Engineer: The target is an ArsR family transcriptional regulator, possibly just one domain of it. Its sequence is: MAANPETEHRRLSILRHLERSSDYTSNASILIDVVNGVGVSTTEDQMRAALAWLADAELIEMTDHGHVVIATATVRGAEVALGRSVYPGVKRPTARR

The starting design is a 67-residue minibinder: SILRGFFRPLRDNIALLRYLIAQARRRNGGRLPPRDFRSIVRQFLGNVPIILARLRRDIRDFLRRNA

The predicted pose of the binder on its target:
Amino acid sequence: MAANPETEHRRLSILRHLERSSDYTSNASILIDVVNGVGVSTTEDQMRAALAWLADAELIEMTDHGHVVIATATVRGAEVALGRSVYPGVKRPTARR
Amino acid sequence: SILRGFFRPLRDNIALLRYLIAQARRRNGGRLPPRDFRSIVRQFLGNVPIILARLRRDIRDFLRRNA
Repeated sequence: MAANPETEHRRLSILRHLERSSDYTSNASILIDVVNGVGVSTTEDQMRAALAWLADAELIEMTDHGHVVIATATVRGAEVALGRSVYPGVKRPTARR
Repeated sequence: SILRGFFRPLRDNIALLRYLIAQARRRNGGRLPPRDFRSIVRQFLGNVPIILARLRRDIRDFLRRNA
């Protein structure tokens, strides 16, 4: 079943933030705040599911560092974030760029 | 609670800082290049306003529910 537009937008927003982060890396707490900040309502459970999906798709890598979930975009994930590649299930960046 | 909603993200931001420093050192033979250090600190400081914005919203929501 195809993901709904909000879910696909959440995935893109995660990848975009990671691409802009040092070493393509951030933590789940900040990602929730960032994605909510761009207008995509995201709970902790929704973020966990989005990160799991992205990791299975090999667009990110996840590391448990004690009590913190750390996510790092792969090269492929960064290219999807930039619109250089298309991955089904991730929202496509605006066509105007 | 509100305080827990602030201290946990701050703790996690510190954990991320430590993780990034360790990773930078691992790829540089134990050294921490100034460019990597500046980038890591910039990210840490940039996350602080994001955490504070959430705290402000949590406080406002709490006051509305208890008004």

Where does it sit on the target?

Analyst: Its two helices cover a site that includes target S22 through D33 and a strand surface bearing H65, V68 and I70. The structures and binding effects here are all computed, and only experiments could confirm them.

Engineer: Each design is compared with the incumbent, the best so far. What is the net effect on binding of A15V in the starting binder?

Analyst: A predicted net gain, so this becomes the incumbent. Alanine on the first helix rests against target V68, and valine keeps that partner. Its larger, branched side chain probably fills the hydrophobic contact better, even though binder D12 loses a hydrogen bond to target S29 and binder Y19 loses touch with target T25.

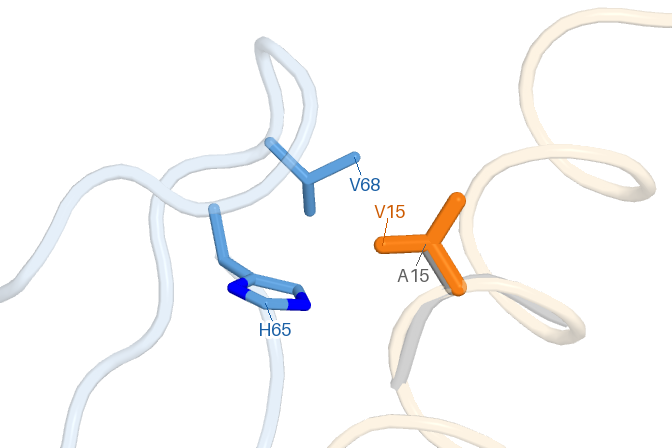
A15V near target H65 and V68, with the old side chain gray, the new one orange and target residues blue. Dashes in these pictures mark polar contacts in a single prediction; the discussion ignores those that don't recur across predictions.

Engineer: In which direction does L16M push binding?

Analyst: Downward, in the prediction, so leucine stays. From the first helix it lies against target S26 and I70, and methionine adds target N27. Binder D12 meanwhile trades a backbone hydrogen bond with target N27 for a bond to S29. Methionine's flexibility may cost more than its reach earns.

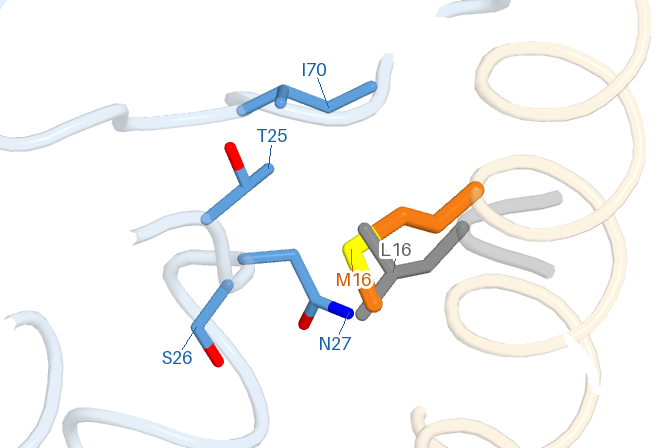
L16M with target T25, S26, N27 and I70.

Engineer: Real talk, is R26K bad news for binding?

Analyst: No, the predicted news is neutral, and the incumbent stands. Neither side chain holds a lasting target contact from this first-helix position, and the positive charge is preserved.

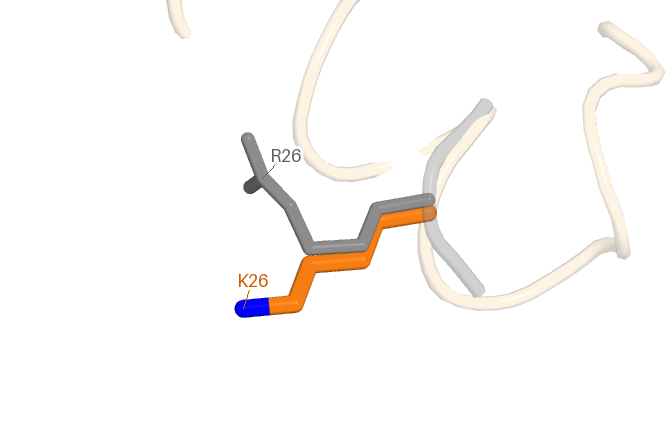
R26K, with no target residue close enough to draw.

Engineer: Does R27N impair binding to the target?

Analyst: No, modelled binding is left intact. Arginine on the first helix forms a salt bridge with target D23, while asparagine finds no regular partner. The bridge seems to add little, as is common when water competes for the charges. With no gain, the incumbent keeps R27.

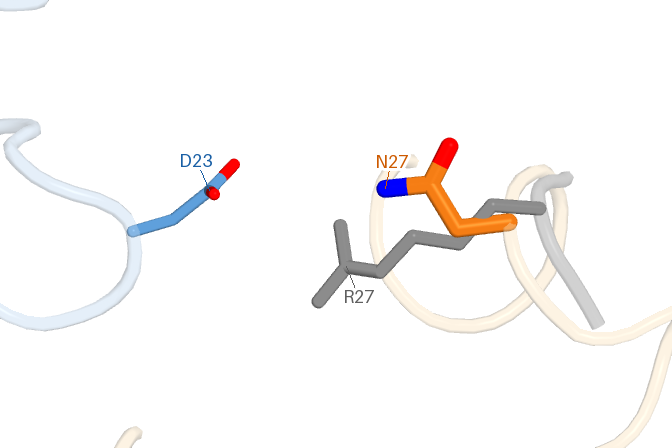
R27N beside target D23.

Engineer: What is the net effect of making I50N and R54I together?

Analyst: A large predicted loss, and neither is kept. On the second helix, I50 leans on target D33, whereas asparagine only grazes D33 and V34. Binder R54 makes a salt bridge with target D33 and a hydrogen bond to target S29; isoleucine still touches D33 but can form neither bond. Packing and charge pairing suffer together, so the blame cannot be divided.

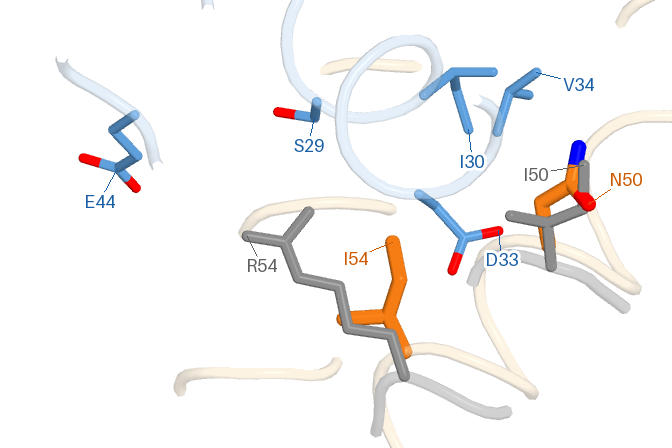
I50N and R54I with target S29, I30, D33, V34 and E44.

Engineer: Which way does Y19D move binding?

Analyst: Sharply downward, by prediction, so tyrosine remains. Its ring extends from the first helix over target H65 and I70, which aspartate hardly reaches. The likely cost is replacing a broad aromatic surface with a short, charged group beside a hydrophobic side chain.

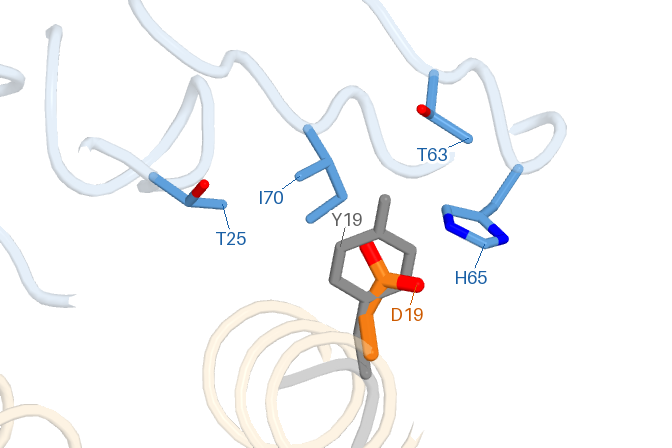
Y19D with target T25, T63, H65 and I70.

Engineer: Is L16F plus Y19F bad news for binding?

Analyst: Yes, predicted binding suffers, and the pair is dropped. Phenylalanine at 16 adds target T25 and N27 to leucine's partners, S26 and I70. At 19, the ring still meets target H65 and I70 without its hydroxyl. Extra bulk at 16 or the missing hydroxyl could be responsible; touching more of the target need not mean fitting it better.

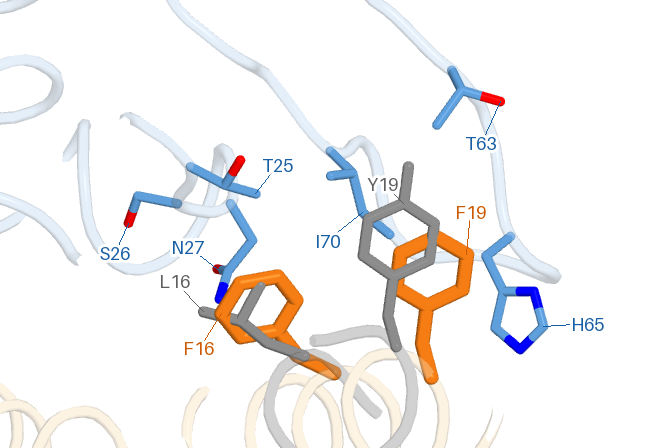
L16F and Y19F with target T25, S26, N27, H65 and I70.

Engineer: Does R8Q impair binding?

Analyst: No, binding is expected to hold level, and the incumbent is unchanged. Neither arginine nor glutamine at this first-helix position engages the target consistently in this comparison, which may be why the charge is dispensable.

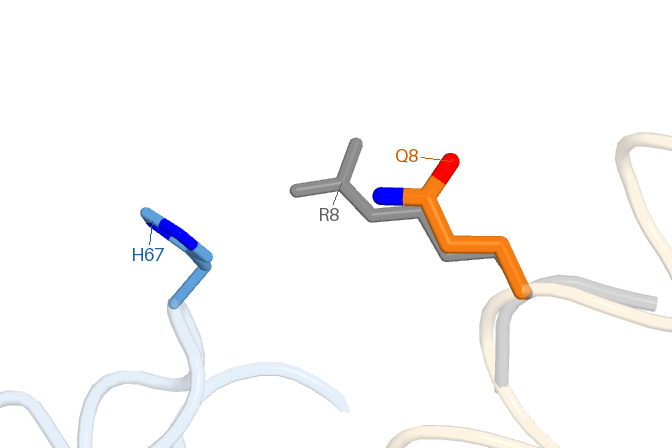
R8Q near target H67.

Engineer: What is the net effect when the incumbent takes N47L?

Analyst: A large loss in computed binding, so asparagine stays. Both side chains sit against target I30 from the second helix, and leucine would seem a natural partner for it. New polar contacts even appear elsewhere, including a salt bridge from binder R8 to target E44. The contacts do not explain this result.

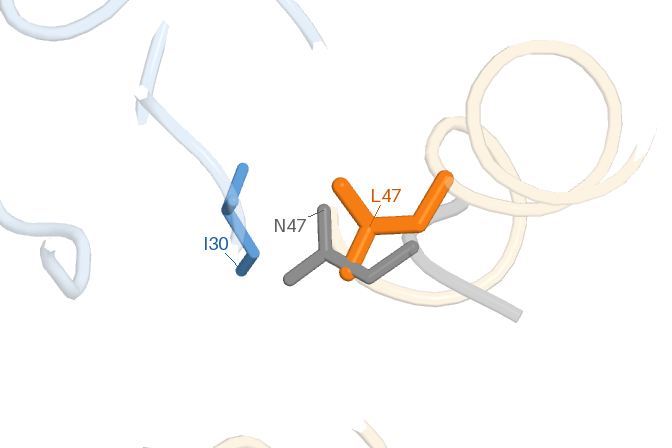
N47L beside target I30.

Engineer: In which direction does I50Q push binding?

Analyst: Steeply downward in the prediction, and I50 is retained. Isoleucine's contact with target D33 gives way to glancing touches on I30, D33 and V34, while binder Q43 loses its packing against target S21 and S22. Position 50 changes alone here, suggesting that a compact hydrophobic side chain suits it better than a polar amide.

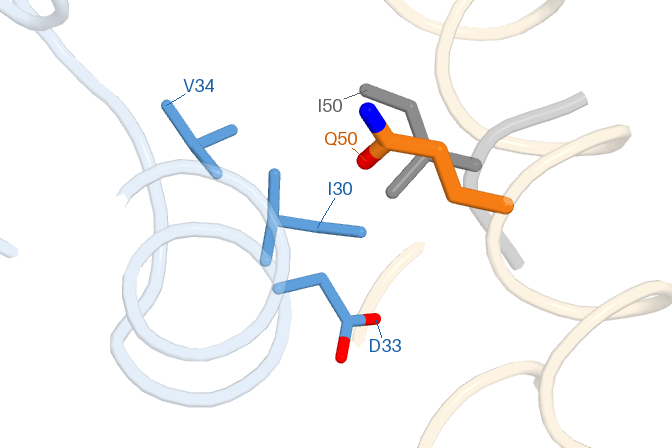
I50Q with target I30, D33 and V34.

Engineer: Plainly, is Q43L with R54H bad news?

Analyst: Yes, modelled binding suffers badly, and the incumbent holds. Q43, on the second helix, hydrogen-bonds to the target backbone at S22 and T25, whereas leucine merely rests against T25. Histidine at 54 replaces the salt bridge to target D33 with a hydrogen bond. Binder R27 also loses its bridge to target D23. Either substitution, or both, could drive the drop.

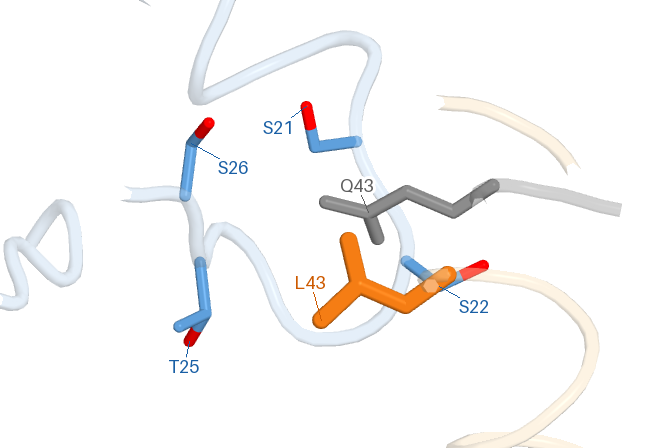
Q43L with target S21, S22, T25 and S26.

Engineer: Does Q43N impair binding?

Analyst: Yes, binding is predicted to weaken, so glutamine stays. Asparagine has the same amide on a side chain one carbon shorter. It touches target S22 but lacks glutamine's bonds to the backbone of S22 and T25, which suggests that reach matters along with polarity.

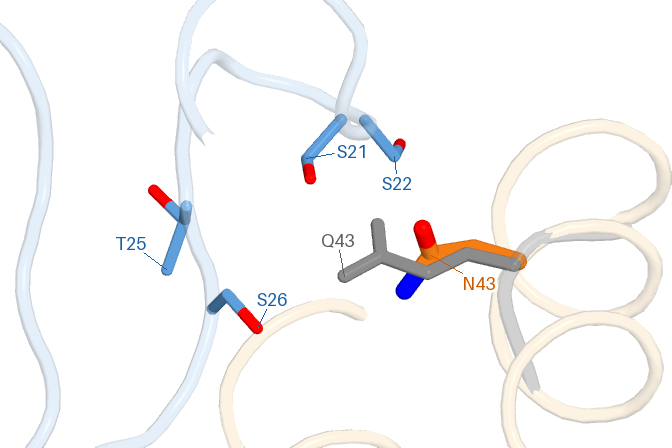
Q43N with target S21, S22, T25 and S26.

Engineer: What is the net effect of D12E together with L17F?

Analyst: A net gain in predicted binding, and both first-helix substitutions enter the incumbent. D12 has a backbone hydrogen bond with target N27; the longer glutamate bonds to target S29 instead and keeps the contact with target V68. Position 17 has no persistent target partner before or after. Binder S39 and Q43 also gain hydrogen bonds to target S22, and binder Y19 regains target T25. Glutamate is the more direct participant, but phenylalanine might influence how the helices settle, so the credit belongs to the pair.

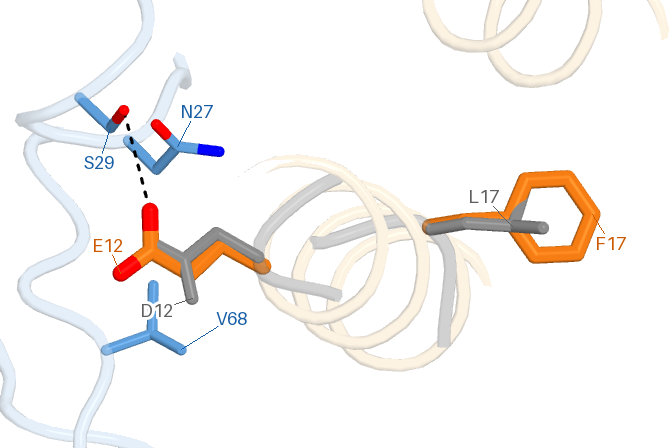
D12E and L17F with target N27, S29 and V68.

Engineer: Which way does Q43L alone push binding?

Analyst: Downward, as modelled, and Q43 remains. Glutamine now bonds to the side chain of target S22 as well as the backbone at S22 and T25. Leucine's side chain cannot hydrogen-bond and only lies against T25. Contacts slip elsewhere too, including binder I50 with target D33. Taken with Q43N, this points to a need for both length and a polar tip.

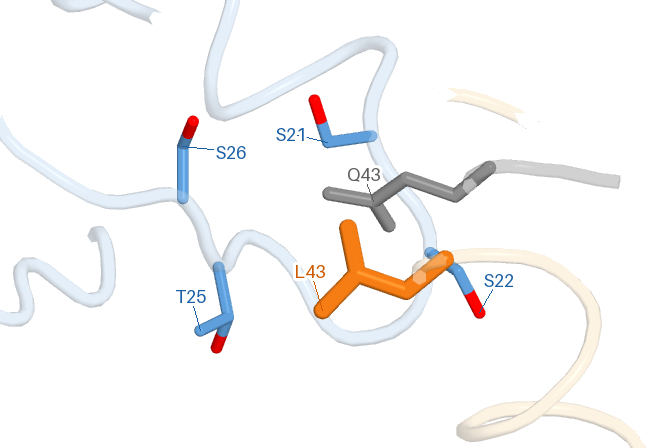
Q43L near target S21, S22, T25 and S26.

Engineer: Real talk, is P9R bad news for binding?

Analyst: No, good news: predicted binding rises, and this is the new incumbent. Proline only brushes target S29, and arginine only brushes target D33, so direct contacts explain little. Removing proline may steady the first helix, and a positive charge may suit the nearby aspartate, but both ideas are inferences.

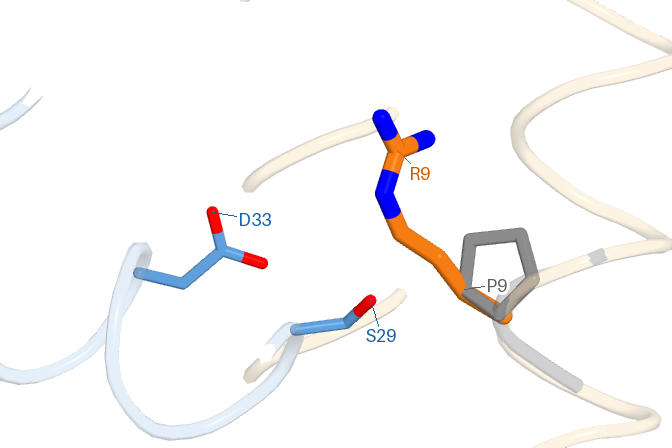
P9R with target S29 and D33.

Engineer: Does combining L16F and R54Y impair binding?

Analyst: Yes, computed binding is severely impaired, and neither carries forward. Phenylalanine adds target T25 to leucine's contacts with S26, N27 and I70. Tyrosine stays against target D33 but gives up arginine's salt bridge, and binder Q43 loses a hydrogen bond to target S22. Crowding at 16 and lost charge at 54 are both plausible, though neither substitution is seen alone.

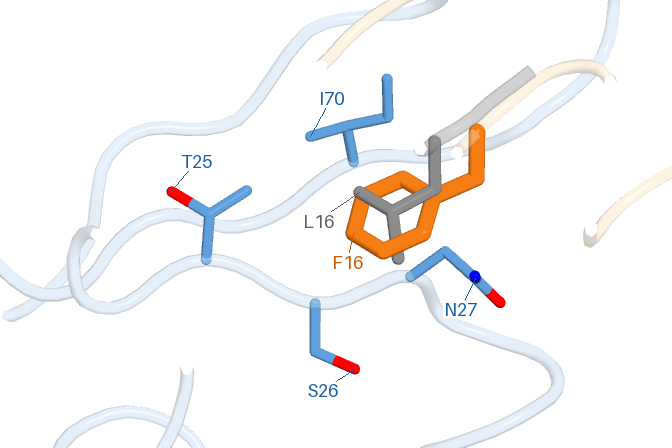
L16F with target T25, S26, N27 and I70.

Engineer: What is the net effect of Q23M plus R57K?

Analyst: No net effect is predicted, so the incumbent stands. On the first helix, binder Q23 scarcely meets target D23, while methionine settles against it. Position 57, on the second helix, has no sustained target contact either way. A nonpolar side chain probably gains little beside a carboxylate.

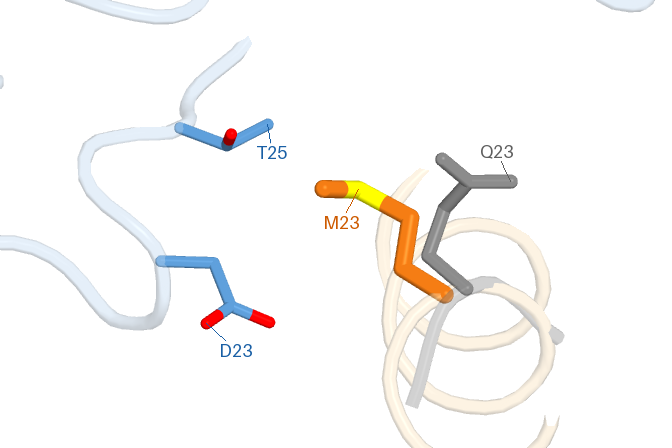
Q23M with target D23 and T25.

Engineer: In which direction does P33L push binding?

Analyst: Nowhere; predicted binding stays put, and proline is kept. This binder loop position makes no lasting contact with the target as either residue, which fits its apparent tolerance.

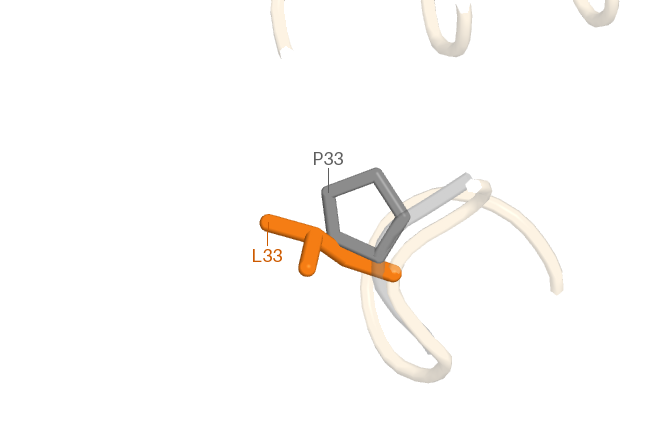
P33L, with no target residue near enough to show.

Engineer: Is Q23R bad news for binding?

Analyst: No, it is neutral in the prediction, and the incumbent keeps glutamine. In place of a faint touch on target D23, arginine forms a salt bridge with it and hydrogen-bonds to target T25 and T72. However, binder S39 and Q43 lose hydrogen bonds to target S22, so the gains and losses may cancel.

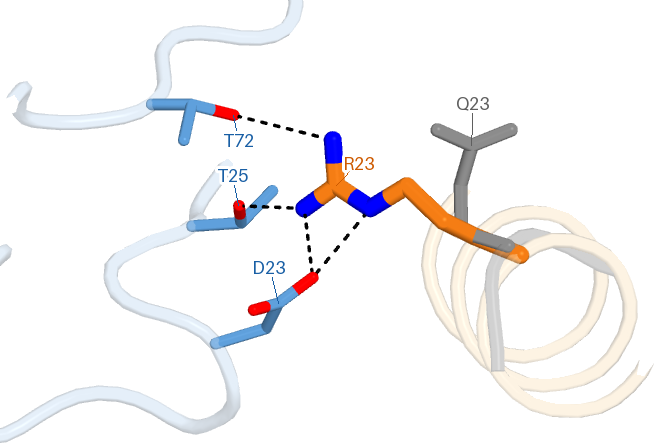
Q23R with target D23, T25 and T72.

Engineer: Which design is best overall?

Analyst: The one carrying P9R, D12E, A15V and L17F. It is predicted to bind far better than the start, and its interface is modelled with confidence. Its sequence is: SILRGFFRRLRENIVLFRYLIAQARRRNGGRLPPRDFRSIVRQFLGNVPIILARLRRDIRDFLRRNA

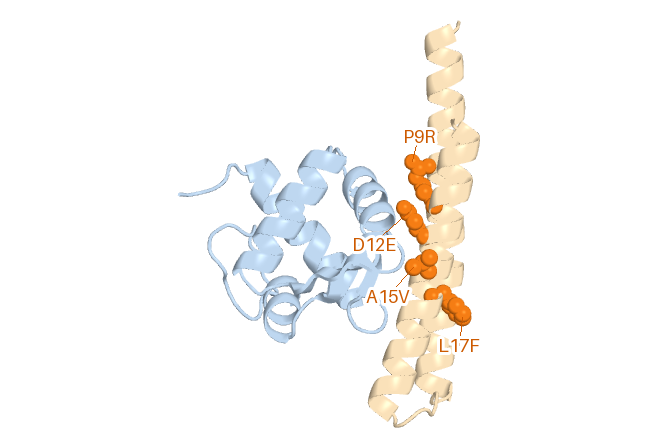
The whole final complex, with the target pale blue, the binder pale orange and the side chains that differ from the start as orange spheres.

Engineer: What does this target want from a binder?

Analyst: On the first helix, the predictions favor well-sized hydrophobic side chains against the target's strands: valine at 15 by target H65 and V68, leucine at 16 by target S26, N27 and I70, and tyrosine at 19 over target H65 and I70. They also favor arginine over proline at 9, and glutamate at 12, bonding to target S29, when paired with phenylalanine at 17.

On the second helix, they favor glutamine at 43 to reach the target backbone at S22 and T25, asparagine at 47 against target I30, and isoleucine at 50 against target I30 and D33. Arginine at 54 looks worth keeping opposite target D33, though its replacements all come with another substitution. Binder L20, S39 and I51 also contact the target, but their preferences are untested.

The predictions argue against methionine at 16, aspartate at 19, a shorter or nonpolar side chain at 43, leucine at 47 and a polar amide at 50, with phenylalanine at 16 also suspect. Binder positions 8, 23, 26, 27, 33 and 57 tolerate the substitutions tried, and adding or removing a salt bridge to target D23 at binder 23 or 27 leaves expected binding about the same.